# Side-chain changes in a minibinder against a Nocardia blue copper domain

The target was a blue (type 1) copper domain-containing protein from Nocardia, or possibly one domain of it: MTPGGPEPMPNMPGMSNVPRTPAAVAGPNAVAIDNFAFGPQTVTVRAGTTVTWTNRDEEPHTVVARDGSFHSPGMGTGATFSFTFAQPGTFAYFCSIHPFMHATVVVTP

The starting design was a minibinder of 81 residues: SNYDYSRVDLDGLSEAEFERVHRAMIAELSPGNRANFERQLAHVLEMVATMTSSADKRRLLQTFFYAILANLRKDRRARAQ

Predicted structure:
Amino acid sequence: MTPGGPEPMPNMPGMSNVPRTPAAVAGPNAVAIDNFAFGPQTVTVRAGTTVTWTNRDEEPHTVVARDGSFHSPGMGTGATFSFTFAQPGTFAYFCSIHPFMHATVVVTP
Amino acid sequence: SNYDYSRVDLDGLSEAEFERVHRAMIAELSPGNRANFERQLAHVLEMVATMTSSADKRRLLQTFFYAILANLRKDRRARAQ
């Protein structure tokens, strides 16, 4: 992922977006971490789905569930973290380095 | 605007002053980043209202402040290219 200019990155909407929204949407089971934001801030998946986070910031981030069910390691630029949501529910999470960054995974039966 | 926000003294700000300063900084961000940081400012203010440790409050506010600064620098780099 080495964009040198204003053109959009492959497979990642939002760089030249409609318009000026933060955080690119990478797909129904993917979350981008970009500009100190989780995008999308709410993702909805069925039970049994694996969600993958990718850090696109220069700064490191983490993905940490408030209920303790998942905790990524520190994620440098380009790092990924995945978690499979086996149970329906609403899973709030945040970055432990930047606790103002928060988001939610909604898991349906 | 040409403000050097790194000179702002965070230790002396009331919550209302904190909100005002950070809204001014956020207004200088690109529109997409602006929308994101406006949401995050509202969340930071809610967090602060429930926190009891002044050291933890200070750490949160400093972290948020420097996240905005980081994005201002990234926006300025992008415009200079």

The site lay mostly on target loops. F36, P99 and F100 offered a hydrophobic surface, bordered by polar residues such as N35, Q41 and, on a strand, H102. The binder faced it with helices 2 and 3.

All structures and effects on binding described here were computed, and none was measured. Each variant was built on the current lead, initially the starting design, and compared with it.

## P31A

P31A, in binder helix 2, gave a large predicted loss. The proline had made no lasting contact with the target, yet the alanine variant could not be placed reliably. Contacts did not explain this, though the proline may have helped shape the helix.

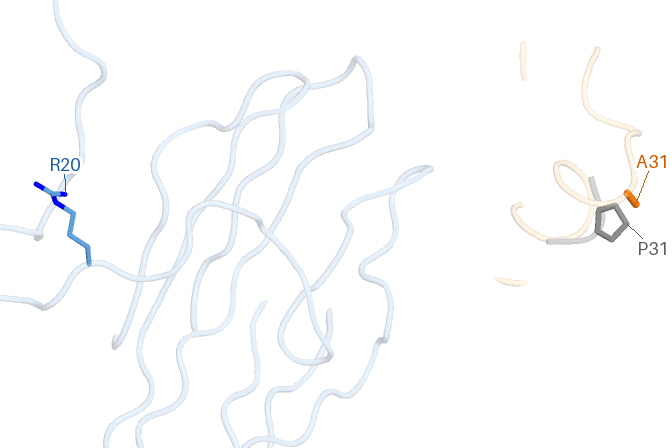
P31A near target R20, with the old side chain gray, the new one orange and the target blue. Here and below, any dashes link polar atoms that lie close in one sampled model; some don't hold up in repeat predictions, and the text doesn't count them.

## E15P

E15P left predicted binding about the same. Neither residue engaged the target from this position in helix 1, and an added contact between binder R39 and target Q41 brought no evident benefit.

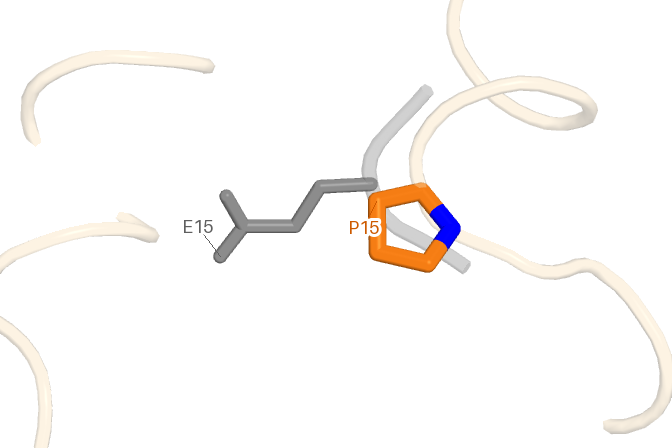
E15P, with no target residue close enough to draw.

## N71H

N71H, in helix 3, was computed to be strongly unfavorable. Asparagine had only grazed target N35 and F36, and histidine left no dependable model of the complex. Its rigid ring may have been too bulky for that space.

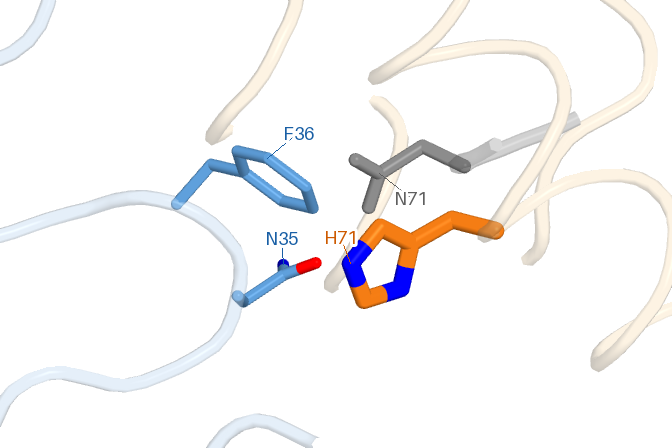
N71H beside target N35 and F36.

## R39E

Reversing a charge in helix 2 with R39E was predicted to be neutral. Arginine's hydrogen bond to target Q41 gave way to one from glutamate to target H102, suggesting that a positive charge was not required here.

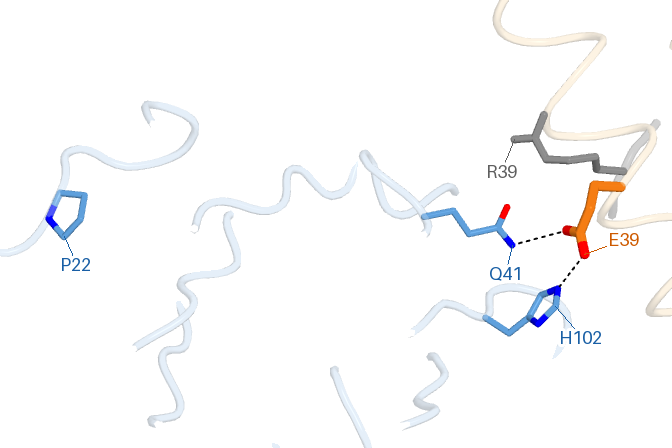
R39E with target P22, Q41 and H102.

## R39T

R39T was predicted to diminish binding. Threonine gave up the bond to target Q41 and found no other partner, while binder T63 lost contact with target H98. Taken with R39E, this suggested that the position needed enough length to reach a polar partner.

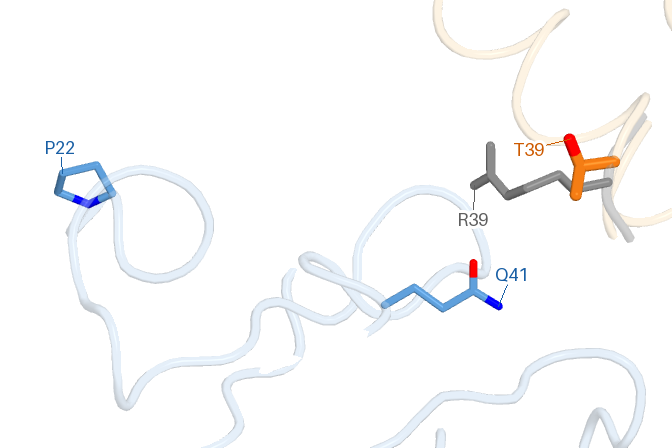
R39T with target P22 and Q41.

## A67K

A67K produced a large predicted loss, and the starting design remained the current lead. The alanine in helix 3 had rested against target F36 and F100, whereas the lysine variant had no credible bound arrangement. A long, charged chain probably could not fit where a methyl group had met aromatic rings.

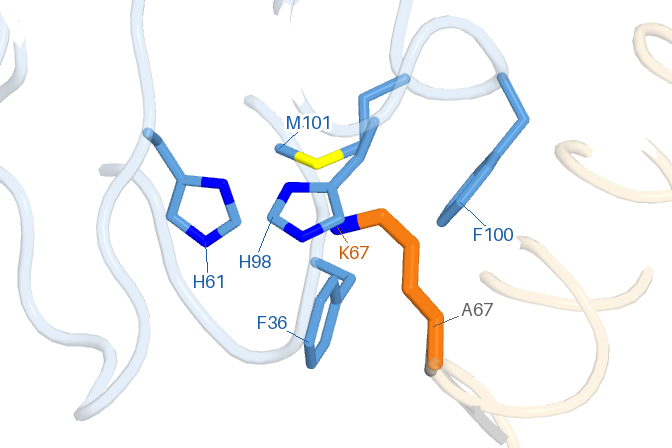
A67K laid onto the earlier design's pose, with target F36, H61, H98, F100 and M101.

## H43T

H43T, in helix 2, was predicted to boost binding and became the current lead. Threonine kept histidine's contacts with target F100 and H102 and added a hydrogen bond to H102, although the salt bridge from binder R77 to target E58 disappeared. The compact, branched side chain may have fitted better, but this variant alone could not separate shape from hydrogen bonding.

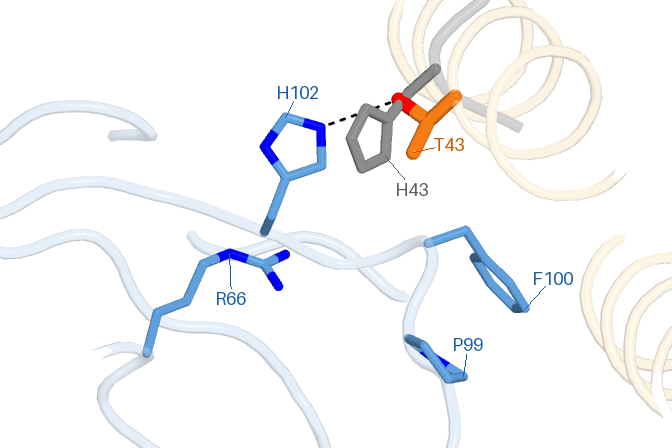
H43T with target R66, P99, F100 and H102.

## F64P

F64P was computed to be highly unfavorable. Phenylalanine had lain against target F100, and with proline the binder could no longer be positioned with confidence. Proline lacks both an aromatic ring and a backbone amide hydrogen, so it probably disturbed helix 3 as well as removing a contact.

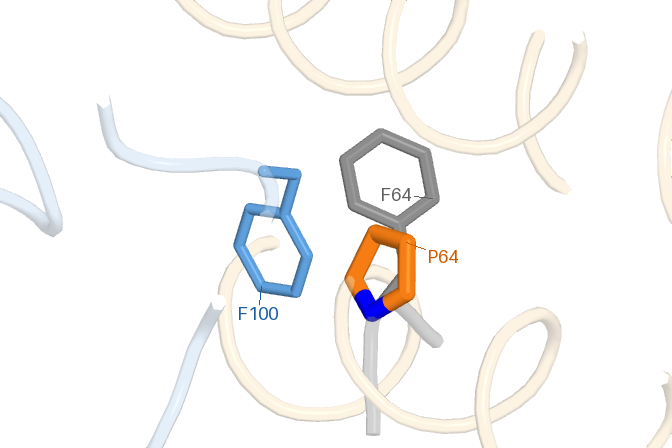
F64P laid onto the earlier design's pose, with target F100.

## F64Y

F64Y made little difference to predicted binding and was not kept. Tyrosine preserved the contact with target F100, so its hydroxyl appeared to be tolerated. Binder Y66 also gained contacts with target F36 and E59, including a hydrogen bond to the latter, without a net benefit.

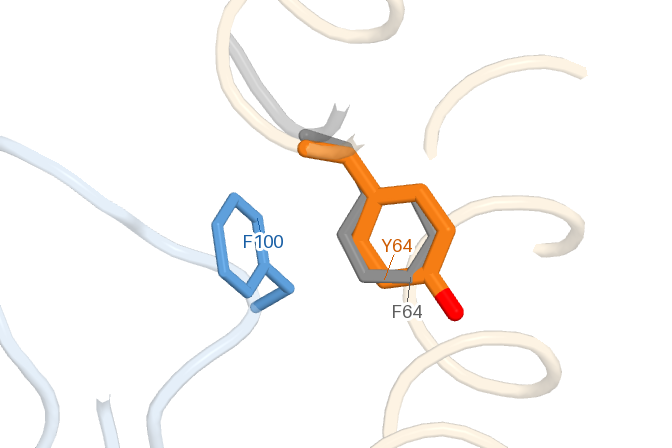
F64Y beside target F100.

## Q62K

Q62K, in helix 3, gave a large predicted gain and joined H43T in the current lead. Neither glutamine nor lysine consistently touched the target, and binder T63 lost its contact with target H98, so the contacts left the gain unexplained. An effect on overall charge or helix stability was possible.

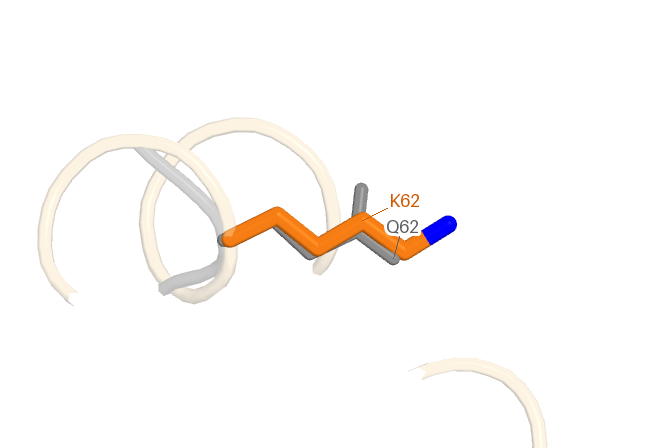
Q62K, with no target residue near enough to show.

## F64H

F64H brought a predicted loss. Histidine still met target F100, as phenylalanine had, but its ring is smaller and more polar. Since tyrosine had been tolerated, the position seemed to prefer a larger, more hydrophobic aromatic face.

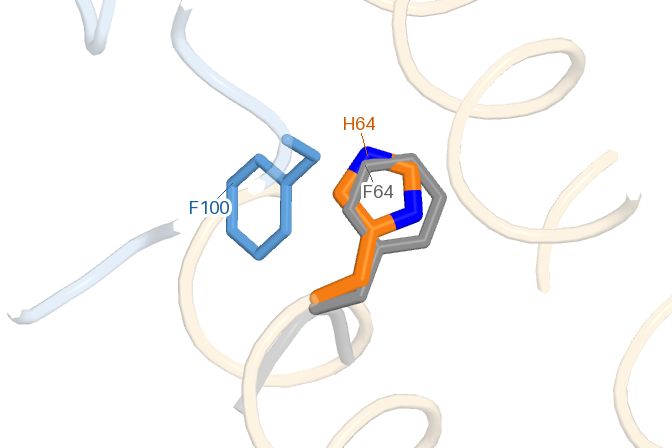
F64H beside target F100.

## A67Q

A67Q was predicted to diminish binding sharply. Where alanine had nestled against target F36 and F100, glutamine yielded no trustworthy complex. Because glutamine is uncharged, size was the likelier problem shared with lysine.

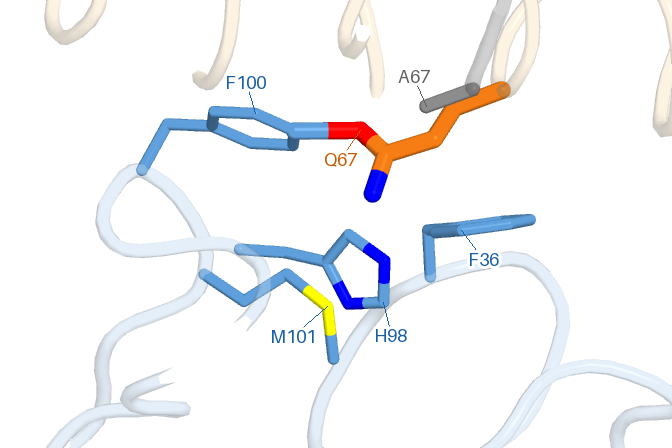
A67Q with target F36, H98, F100 and M101.

## T43V

With T43V, predicted binding held steady, and threonine stayed. Valine, similar in shape but lacking the hydroxyl, retained the contacts with target F100 and H102 without the hydrogen bond. The earlier gain over histidine therefore probably owed more to a small, branched shape than to that bond.

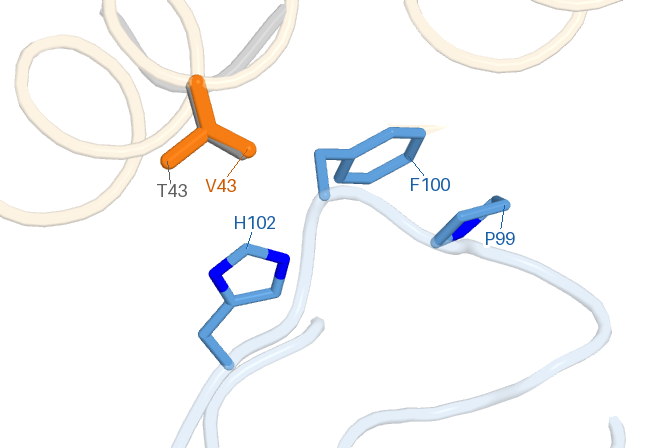
T43V with target P99, F100 and H102.

## Q40N

Q40N, in helix 2, was computed to be about neutral. Like glutamine, the shorter amide bonded to the backbone of target F36 and touched target F100. Binder N36 lost its own hydrogen bond to that backbone and binder T63 parted from target F100, at no apparent cost.

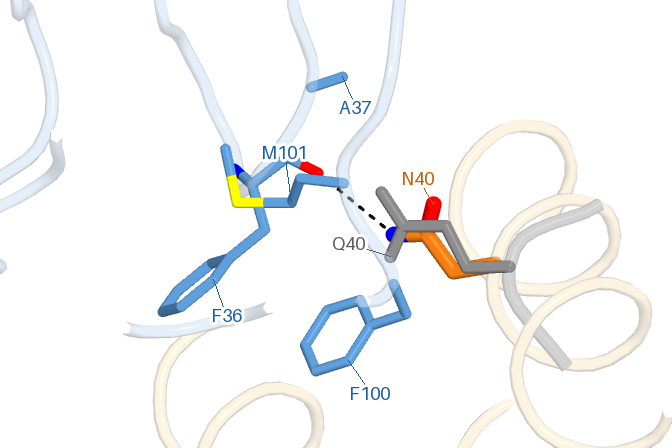
Q40N with target F36, A37, F100 and M101.

## N71V

N71V was computed to be favorable and was carried forward with H43T/Q62K. Asparagine had leaned on target N35, while valine met both N35 and F36. A small hydrophobic group plausibly suited the neighboring phenyl ring while avoiding the bulk of the histidine tried earlier.

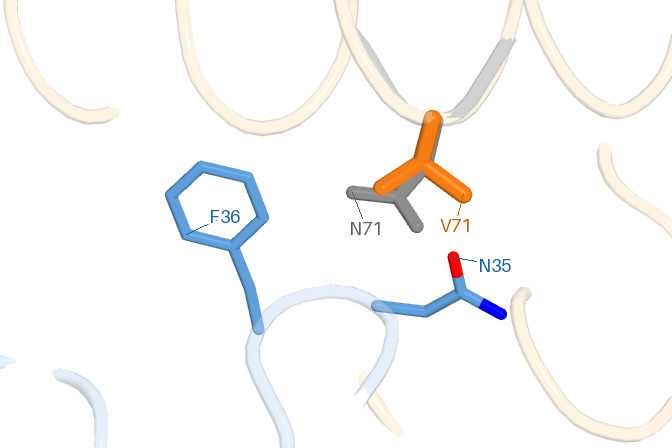
N71V with target N35 and F36, the old binder laid onto the new pose.

## K74H

K74H, in helix 3, produced neither a predicted gain nor a loss. In the current lead, lysine formed a hydrogen bond with target N35, which histidine merely brushed. That bond seemed to contribute little.

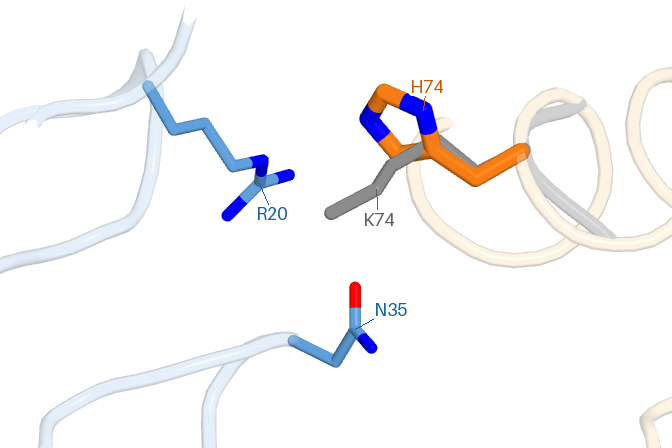
K74H with target R20 and N35, the old binder laid onto the new pose.

## Y66H

Predicted binding was essentially unchanged by Y66H. This helix 3 tyrosine had no persistent target partner in the current lead, and histidine acquired none.

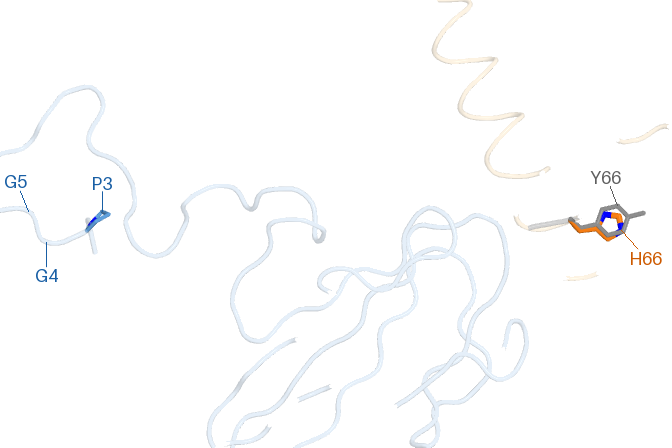
Y66H with target P3, G4 and G5.

## Q40M

Q40M came out level with the current lead in predicted binding. Methionine gave up glutamine's hydrogen bond to the backbone of target F36 and lay against target F36, F100 and M101. Binder N36 also lost its bond to that backbone. Added nonpolar contact may have offset the missing polar interactions.

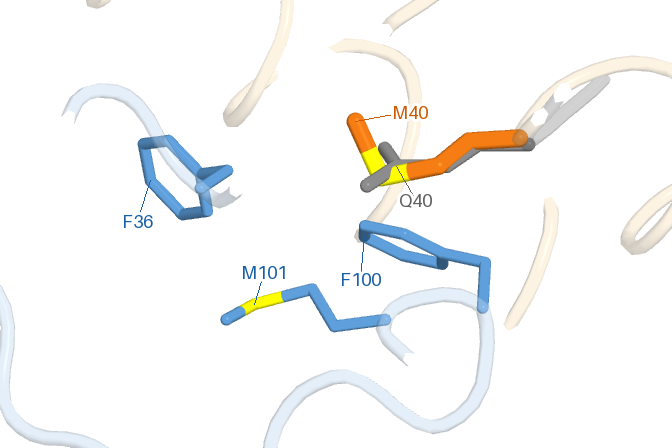
Q40M with target F36, F100 and M101.

## N33L

N33L, in helix 2, had little computed effect and was not adopted. Leucine stayed against target N35 without asparagine's hydrogen bond. The binder also moved on the target, which made the value of that single bond hard to judge.

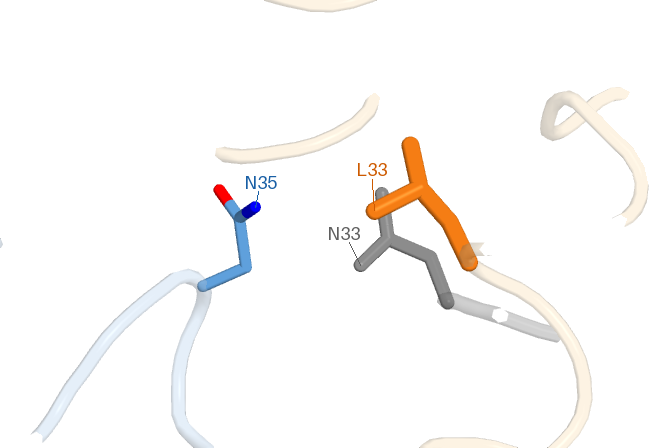
N33L beside target N35.

## H43T/Q62K/N71V

The best design overall carried H43T/Q62K/N71V and showed a large predicted gain over the start, with a confidently modelled interface.

Its sequence was: SNYDYSRVDLDGLSEAEFERVHRAMIAELSPGNRANFERQLATVLEMVATMTSSADKRRLLKTFFYAILAVLRKDRRARAQ

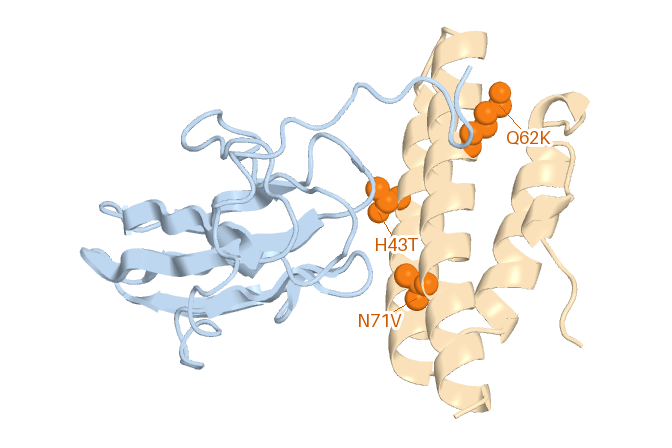
The final complex, with the target pale blue, the binder pale orange and the side chains changed by H43T/Q62K/N71V as orange spheres.

## What the target wanted from a binder

The predictions favored a close, largely nonpolar fit over target F36 and F100. On the binder, that meant a very small residue at 67 (alanine), a large aromatic at 64 (phenylalanine or tyrosine), a compact branched residue at 43 (threonine or valine) and a small hydrophobic one at 71 (valine). Binder F37, V44, L60 and T63 completed this surface, with M47 against target P99, although none of these was varied.

The polar border was more permissive. Binder position 39 accepted arginine or glutamate, each able to reach a hydrogen-bond partner, and position 40 accepted either amide or methionine. The hydrogen bonds from binder positions 33, 43 and 74 each appeared dispensable. Away from direct contact, the predictions strongly favored P31 and K62 in the binder, for reasons the interface did not reveal.

The binder changes to avoid, by these predictions, were long side chains at 67, histidine at 71, proline or histidine at 64, threonine at 39 and alanine at 31.